Client: The target is the heat shock protein 33 homolog from Oscillospiraceae: MGTVPLVSGEIAEDITSYFAESEQIPTACALGVLVDVDQSVQCAGGYLIQLLPGADDAAISAIEQGIARVGPVTEALRGGLSARELVEQVLSEFQLEVLSEEPVEYRCYCSRERVTRALISMGREELNSLIREQGRAELTCQFCDKVYHYTNEELEGLLASL

The starting minibinder is: SSLYEQAAEIAREGAENGDGERAYRRMEELVEEQESKIDRLIALMTFLISAAQNGMHKEVIEAYEAAQELIREMRS

Modelled complex:
């Protein structure tokens, strides 16, 4: 059984803002959105950290180091971090107390149609090689782990349509 | 209900009703009601994340662009 990684066309965009000026509440935020070539959103997430009055330079430095250590939000989420784990790593120098947490559904927007387009984008030579060597394909979405199976007949049909 | 709940509900109702444009306008109204830029950002980010969870891709991209603008204003 052969597997082929999906060809990525994603656009990864991250906004990071450290301690923006505000009248009363210094705030650090980060926001990441990962968009596929068809403009579907593959993941989105972020955090907002506000300093209480009296926070000292050591606290600010610890937060900035945590933000830098974690890096881009989209990469962290793709790496398997939950939103809670993301914040825990950013604020690893602190003792955190979670005051509330609400479950949300995340939907992977992959589809057989999009996977098929990725398979076609490999090109004639690559597709021919896959057919000759394996006779079938199994593609796994990197976001939700759903597996898409292609038979020899389906692969031959895709090749013919090029 | 909290600002978080309001922003998330706007997105969820838009998805249920198939009316992302109306949901986006309601999100804009909620954002405009907030006097602080921090609260505007909270509403905008919460809507964005909820819209992403509900497959409202166009509205996510538009909200992301609005968030970029707001953050730039906060940094200046």
């Amino acid at each position: 059984m052969g597997t082929v990684p999906l060809v990525s066309g994603e656009i990864a965009e991250d906004i990071t803002s450290y301690f923006a000026e505000s009248e009363q509440i210094p705030t650090a935020c980060a926001l990441g959105v990962l968009v596929d070539v068809d403009q579907s959103v593959q993941c989105a997430g972020g955090y907002l950290i506000q300093l209480l009055p009296g926070a000292d330079d050591a606290a600010i430095s610890a937060i900035e180091q945590g933000i830098a250590r974690v890096g881009p939000v989209t990469e962290a989420l793709r790496g398997g971090l939950s939103a809670r784990e993301l914040v825990e790593q950013v604020l690893s120098e602190f003792q955190l107390e979670v005051l509330s947490e609400e479950p949300v559904e995340y939907r992977c927007y992959c589809s057989r149609e999009r996977v098929t387009r990725a398979l076609i984008s490999m090109g004639r030579e690559e597709l021919n090689s896959l057919i000759r060597e394996q006779g079938r394909a199994e593609l796994t979405c990197q976001f939700c782990d759903k597996v898409y199976h292609y038979t020899n007949e389906e692969l031959e049909g895709l090749l013919a349509s090029l | 209900s909290s600002l978080y709940e309001q922003a998330a509900e706007i997105a969820r109702e838009g998805a249920e009703n198939g009316d992302g444009e109306r949901a986006y306008r309601r999100m804009e109204e909620l954002v405009e009601e907030q006097e602080s830029k921090i609260d505007r950002l909270i509403a905008l980010m919460t809507f964005l994340i909820s819209a992403a969870q509900n497959g409202m891709h166009k509205e996510v991209i538009e909200a992301y662009e609005a968030a970029q603008e707001l953050i730039r204003e906060m940094r200046s």

Consultant: The structures and binding effects here, however plausible, are computed rather than measured.

Client: Does the design with Tyr64 to Gln and Met74 to Glu bind less well than the starting one?

Consultant: Yes, far less well, the predictions say. In binder helix 4, Tyr64 lies against target Glu13, Ile15, Leu31 and Val33 and hydrogen-bonds to the Asp14 backbone, while Met74 only grazes target Glu21. No reliable pose remains. Losing the ring is the likelier cause, though the substitutions come together.

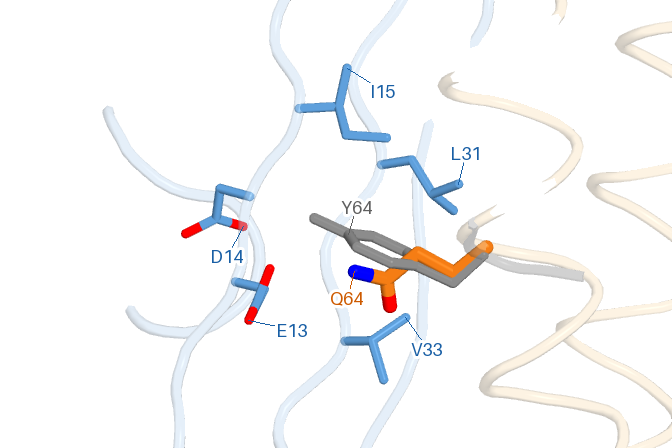
Tyr64 to Gln, overlaid on the parent's pose near target Ile15, Leu31 and Val33, with the old side chain gray, the new orange and target residues blue. These views use one predicted model apiece and draw its polar contacts as dashes; only those that persist from model to model count as bonds in the text.

Client: Is it a worse binder after Arg75 to Ala?

Consultant: No, it is predicted to bind better, and becomes the parent. Near the end of helix 4, arginine rests on target Ser17; alanine just brushes Ser17 and Phe19, while binder Ile38 picks up target Thr27. Shedding a long, charged side chain may help the binder settle.

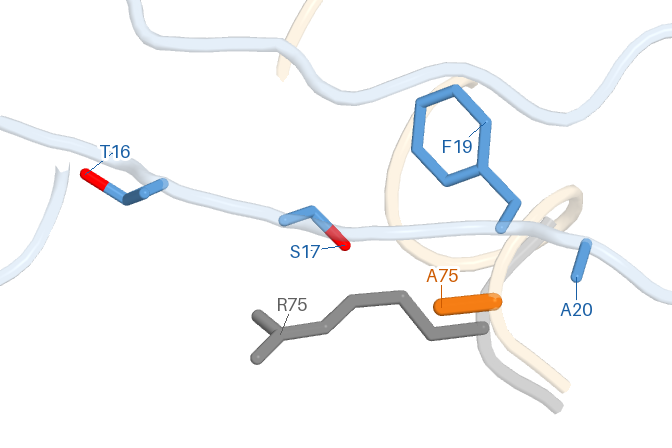
Arg75 to Ala, beside target Ser17 and Phe19.

Client: What are Met45 to Phe and Thr46 to Tyr likely to do to binding?

Consultant: Likely diminish it. In helix 3, Met45 covers target Cys29, Leu31 and Gly46; phenylalanine trades Gly46 for Ala30. Thr46 skims target Val104, whereas tyrosine finds no lasting partner. Binder Tyr4 gains target Glu102, but the rigid rings may fit this strand surface poorly.

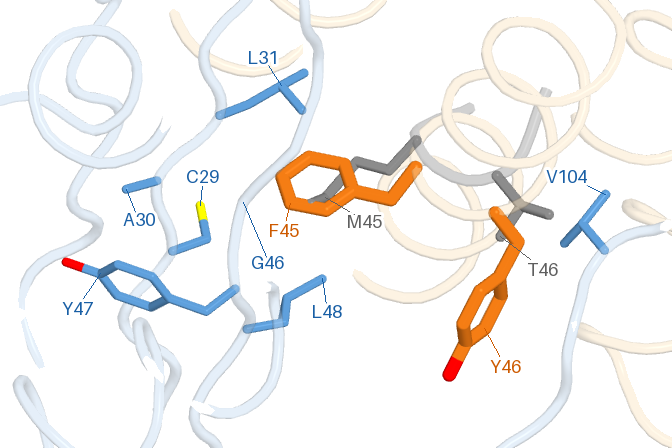
Met45 to Phe and Thr46 to Tyr, with target Cys29, Ala30, Leu31 and Val104.

Client: What's the binding verdict on Tyr64 to His?

Consultant: Unfavorable: much weaker predicted binding, with no dependable pose. This lone substitution shows how much rests on Tyr64. Smaller, more polar histidine probably cannot both cover target Ile15, Leu31 and Val33 and reach the Asp14 backbone.

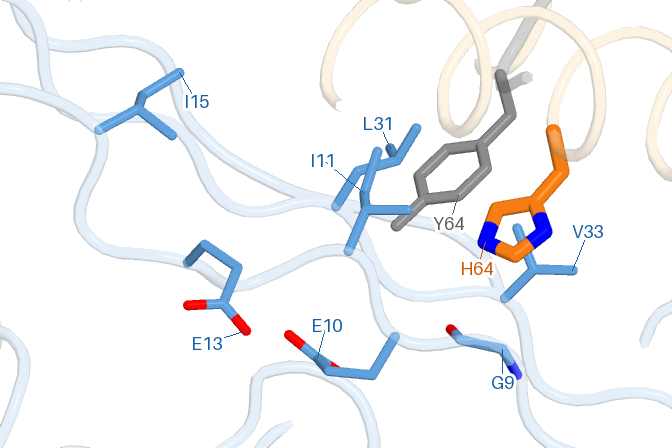
Tyr64 to His, among target Glu13, Ile15, Leu31 and Val33.

Client: Do Glu16 to His and Met45 to Leu strengthen or weaken the complex?

Consultant: They weaken it greatly in the model, leaving its geometry uncertain. Glu16, in helix 1, hardly reaches target Tyr109, but Met45 sits directly on the target's strands. Branched leucine may not follow that surface as flexible methionine does, though neither substitution is isolated.

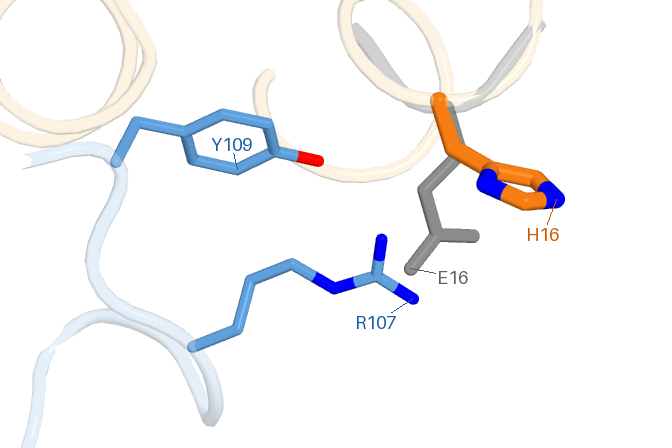
Glu16 to His, overlaid on the parent's pose near target Arg107 and Tyr109.

Client: Gain, loss or no change from Asn54 to Arg and Gly55 to Leu?

Consultant: A large predicted loss, with no convincing placement. Asn54 ends helix 3 against target Tyr109, and Gly55, in the following loop, has no stable target contact. Arginine may crowd Tyr109, or leucine may strain a turn that needs glycine's flexibility.

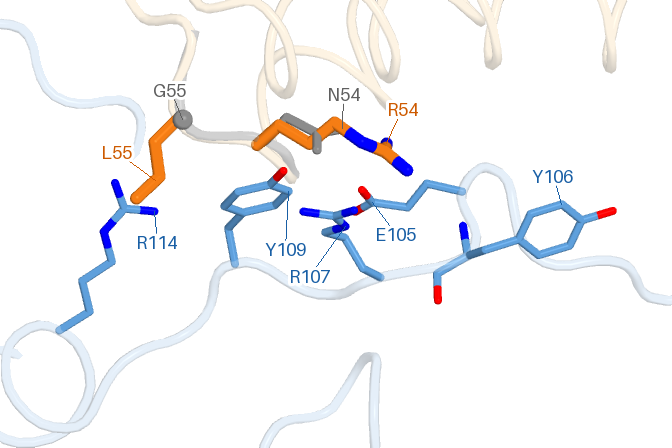
Asn54 to Arg and Gly55 to Leu, overlaid on the parent's pose near target Arg107, Tyr109 and Arg114.

Client: Does the design with Ala15 to Val and Met45 to Leu bind less well than the parent?

Consultant: Yes, far less well by prediction, without a trustworthy pose. Ala15, in helix 1, has no persistent target partner. Leucine at 45 now appears in two such losses, which casts suspicion on it, although valine could also disturb the helix.

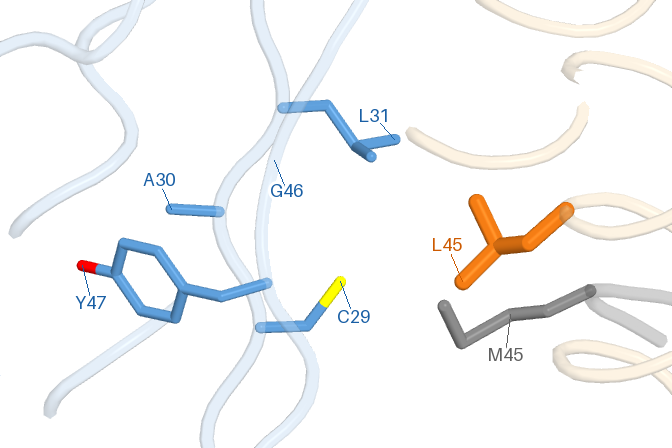
Met45 to Leu, by target Cys29, Leu31 and Gly46.

Client: Is it a worse binder after Ile38 to Val and Ile42 to Phe?

Consultant: No, modelled binding improves, and both carry forward. In helix 3, valine keeps isoleucine's contact with target Thr27 and adds target Leu48. Phe42 presses on that same leucine, which Ile42 only skirts, and binder Tyr4 gains target Glu102. Fuller burial of the leucine plausibly helps, with credit going to the pair.

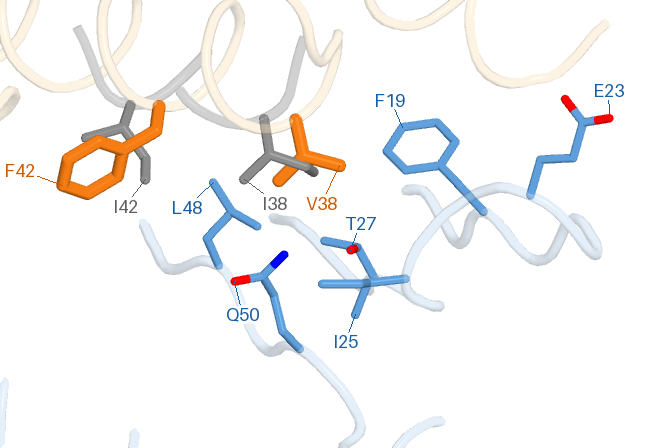
Ile38 to Val and Ile42 to Phe, around target Thr27 and Leu48.

Client: What are Leu48 to Ala and Tyr64 to Phe likely to do to binding?

Consultant: Likely diminish it sharply; no firm pose emerges. The binder's own Leu48, in helix 3, shares target Leu31 and Val33 with Tyr64. Alanine shrinks that hydrophobic cover, and phenylalanine lacks the hydroxyl that presumably bonds to the target's Glu13 and Asp14 backbone. Either could be responsible.

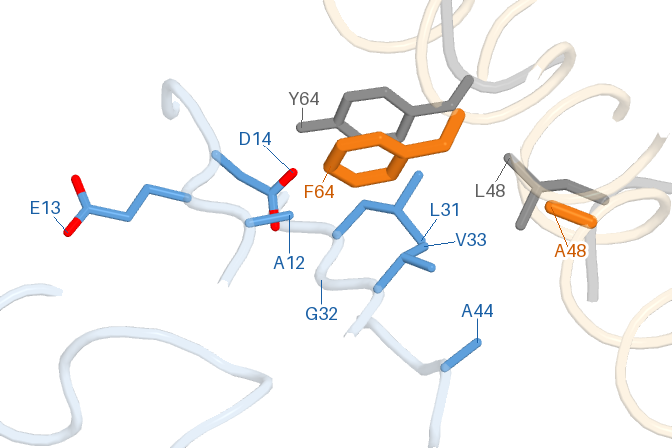
Leu48 to Ala and Tyr64 to Phe, near target Glu13, Asp14, Leu31 and Val33.

Client: What's the binding verdict on Tyr4 to Lys and His57 to Ile?

Consultant: Unfavorable: far weaker computed binding. In helix 1, lysine replaces tyrosine's packing on target Glu102 with a salt bridge. In helix 4, isoleucine keeps target Ser40 and Val41 and adds Gln39, but loses histidine's hydrogen bond to the Val41 backbone. The binder shifts, and new contacts with target Tyr109 and Arg114 apparently cannot compensate.

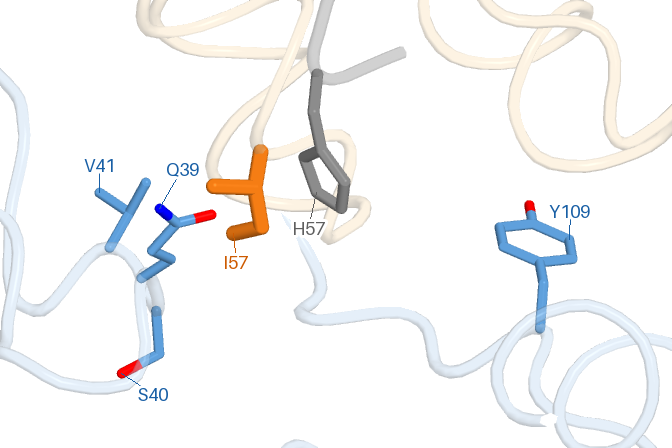
His57 to Ile, beside target Gln39, Ser40 and Val41.

Client: Does Met56 to Leu strengthen or weaken the complex?

Consultant: Neither, as modelled, so the parent stays. Both side chains sit in the loop before helix 4 without engaging the target consistently.

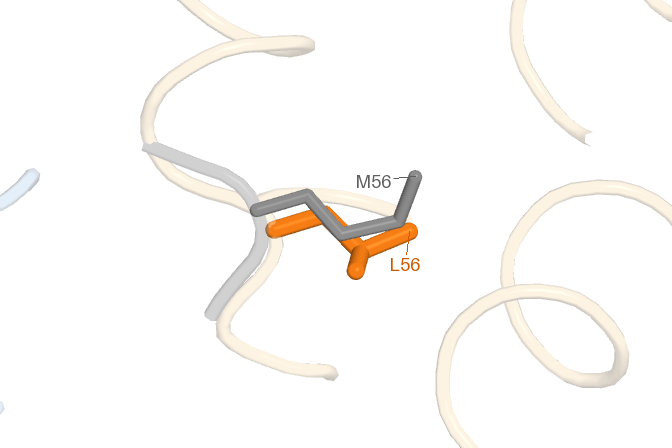
Met56 to Leu, with no target residue close enough to draw.

Client: Gain, loss or no change from Ile71 to Val?

Consultant: No real change is predicted, and isoleucine stays. In helix 4 it touches target Ile15, Phe19 and Cys29. Shorter valine gives up only Cys29, suggesting that contact is dispensable.

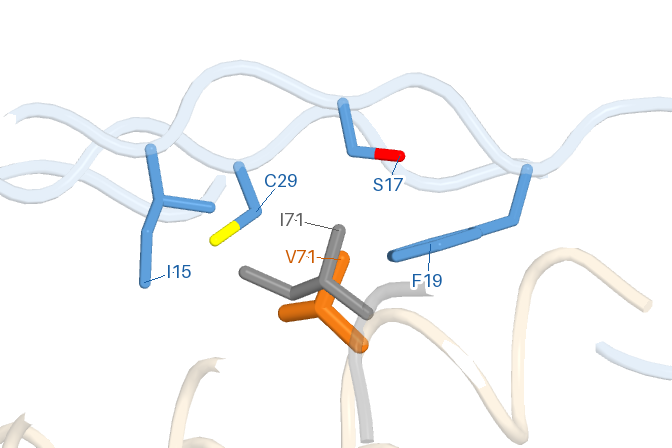
Ile71 to Val, with target Ile15, Phe19 and Cys29.

Client: Does the design with Tyr4 to Arg and Ala51 to Leu bind less well?

Consultant: Yes, it is expected to bind much less well. Arginine keeps the packing on target Glu102 and adds a salt bridge. Binder Gln53 gains a backbone hydrogen bond with target Arg107, but binder Ile49 loses target Gly45. Position 51, in helix 3, has no regular target contact either way, so leucine may crowd the binder's own fold.

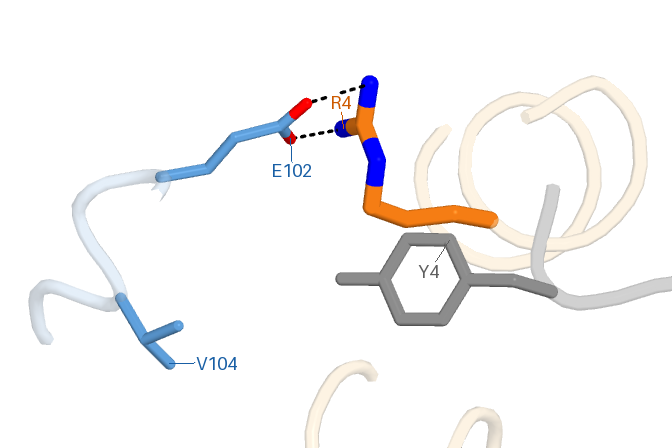
Tyr4 to Arg, near target Glu102 and Val104.

Client: Is it a worse binder after His57 to Tyr and Tyr64 to Arg?

Consultant: Yes, far worse in the prediction, with no credible pose. Both helix 4 residues that hydrogen-bond to target backbone are replaced. Tyrosine may be too long beside target Val41, and arginine would bring charge to hydrophobic Leu31 and Val33.

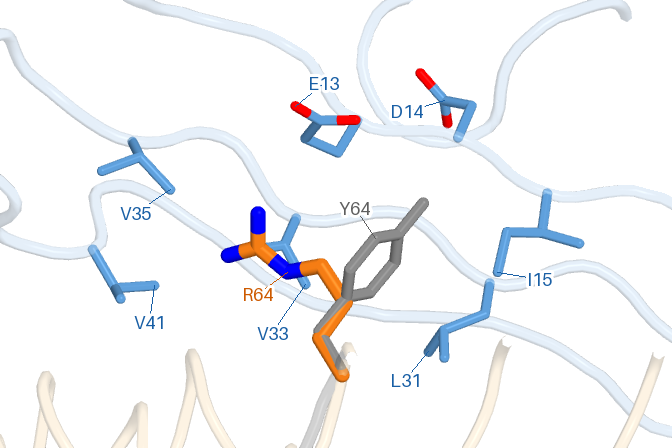
Tyr64 to Arg, overlaid on the parent's pose near target Ile15, Leu31 and Val33.

Client: What's Gln53 to Glu likely to do to binding?

Consultant: Likely nothing, so the parent stands. These similarly shaped helix 3 side chains both lean on target Val104. Binder Tyr4 gains a hydrogen bond to the target Glu102 backbone, while binder Arg12 nears the like-charged target Arg107, perhaps offsetting it.

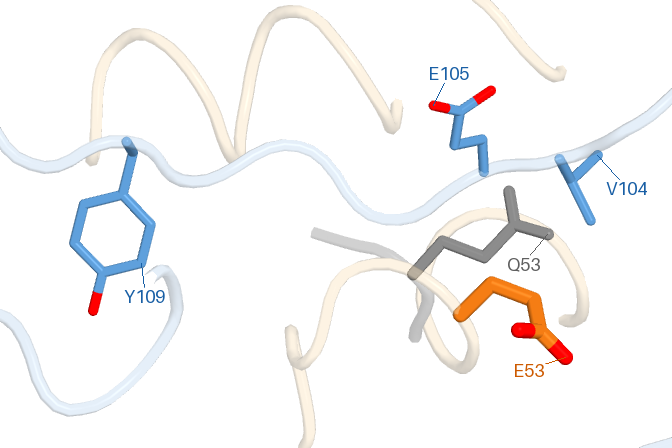
Gln53 to Glu, by target Val104, Glu105 and Tyr109.

Client: What's the binding verdict on Gln68 to Pro and Ser76 to Glu?

Consultant: Unfavorable: much weaker modelled binding. Proline loses glutamine's contact with target Ile15 and probably distorts helix 4 just a turn from Tyr64. Terminal position 76 stays free of the target, making proline the likelier cause.

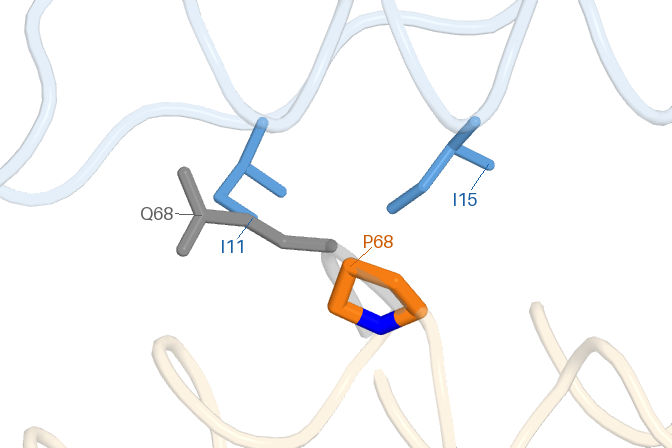
Gln68 to Pro, near target Ile11 and Ile15.

Client: Do Ser50 to Trp and Gln53 to Ala strengthen or weaken the complex?

Consultant: They are predicted to strengthen it, giving a new parent. In helix 3, Ser50 has no steady partner, whereas tryptophan lies on target Val104. Alanine largely vacates glutamine's place there, and binder Ile49 gains target Ala44 and Val104. Together they seem to give that valine more hydrophobic surroundings.

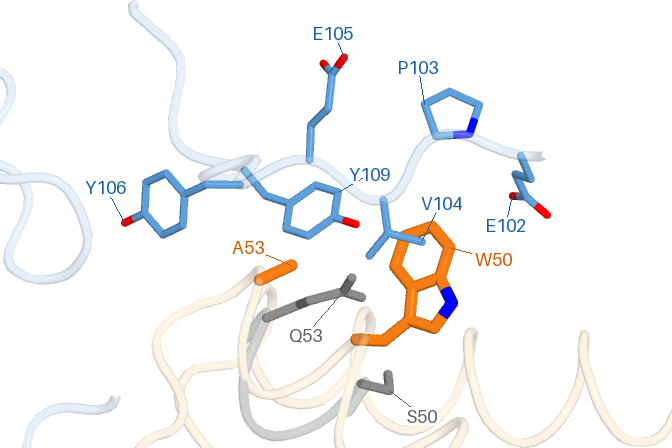
Ser50 to Trp and Gln53 to Ala, around target Val104, Glu105 and Tyr106.

Client: Gain, loss or no change from Trp50 to Thr and Ala67 to Gly?

Consultant: No real change in computed binding, so neither is kept. Threonine scarcely meets target Val104, and position 67, in helix 4, only grazes target Leu31 either way. Binder Ile49 loses target Ala44, and Gln68 loses target Ile15. The contacts don't explain the tie, which cautions against crediting tryptophan alone for the earlier gain.

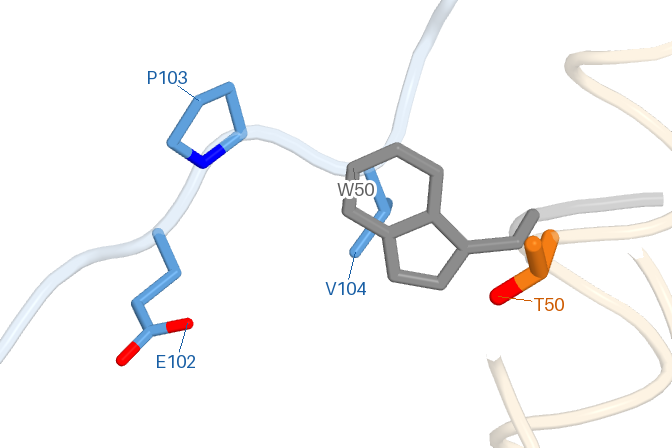
Trp50 to Thr, beside target Glu102, Pro103 and Val104.

Client: Which design comes out best?

Consultant: The one carrying Ile38 to Val, Ile42 to Phe, Ser50 to Trp, Gln53 to Ala and Arg75 to Ala. It is predicted to bind far better than the start, with a confidently modelled interface: SSLYEQAAEIAREGAENGDGERAYRRMEELVEEQESKVDRLFALMTFLIWAAANGMHKEVIEAYEAAQELIREMAS

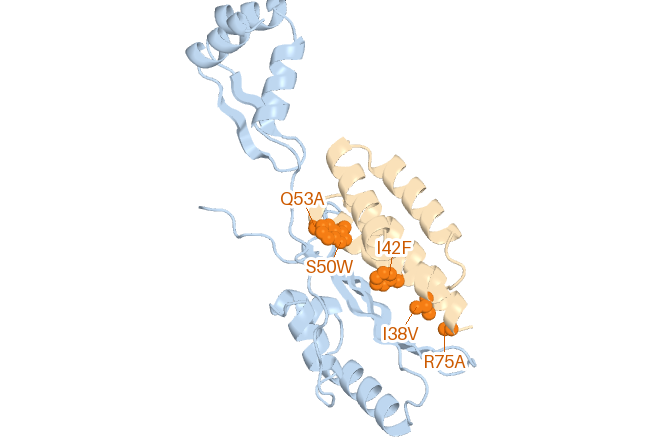
The final complex, target pale blue and binder pale orange, with side chains that differ from the start as orange spheres.

Client: What does this target want from a binder?

Consultant: The predictions favor hydrophobic cover of its strands, edged with hydrogen bonds to its backbone. Binder Tyr64 supplies both, at target Ile15, Leu31, Val33 and Asp14. Around it, they favor keeping flexible Met45, aliphatic Leu48, Ile49 and Val60, and His57 for its bond to target Val41, though support for these comes from contacts or paired substitutions.

Toward the edges, they favor binder Val38 with Phe42 near the target's Leu48, Trp50 with Ala53 near target Val104, and small Ala75 by target Phe19. Binder positions 56, 71 and 53 tolerate conservative swaps.

They argue against replacing Tyr64 and, less certainly, against leucine or phenylalanine at 45, bulk at 51 or the 54–55 turn, and proline within helix 4. Neither design with a salt bridge from binder position 4 to target Glu102 fares well, so an added charge pair is no assurance of better predicted binding.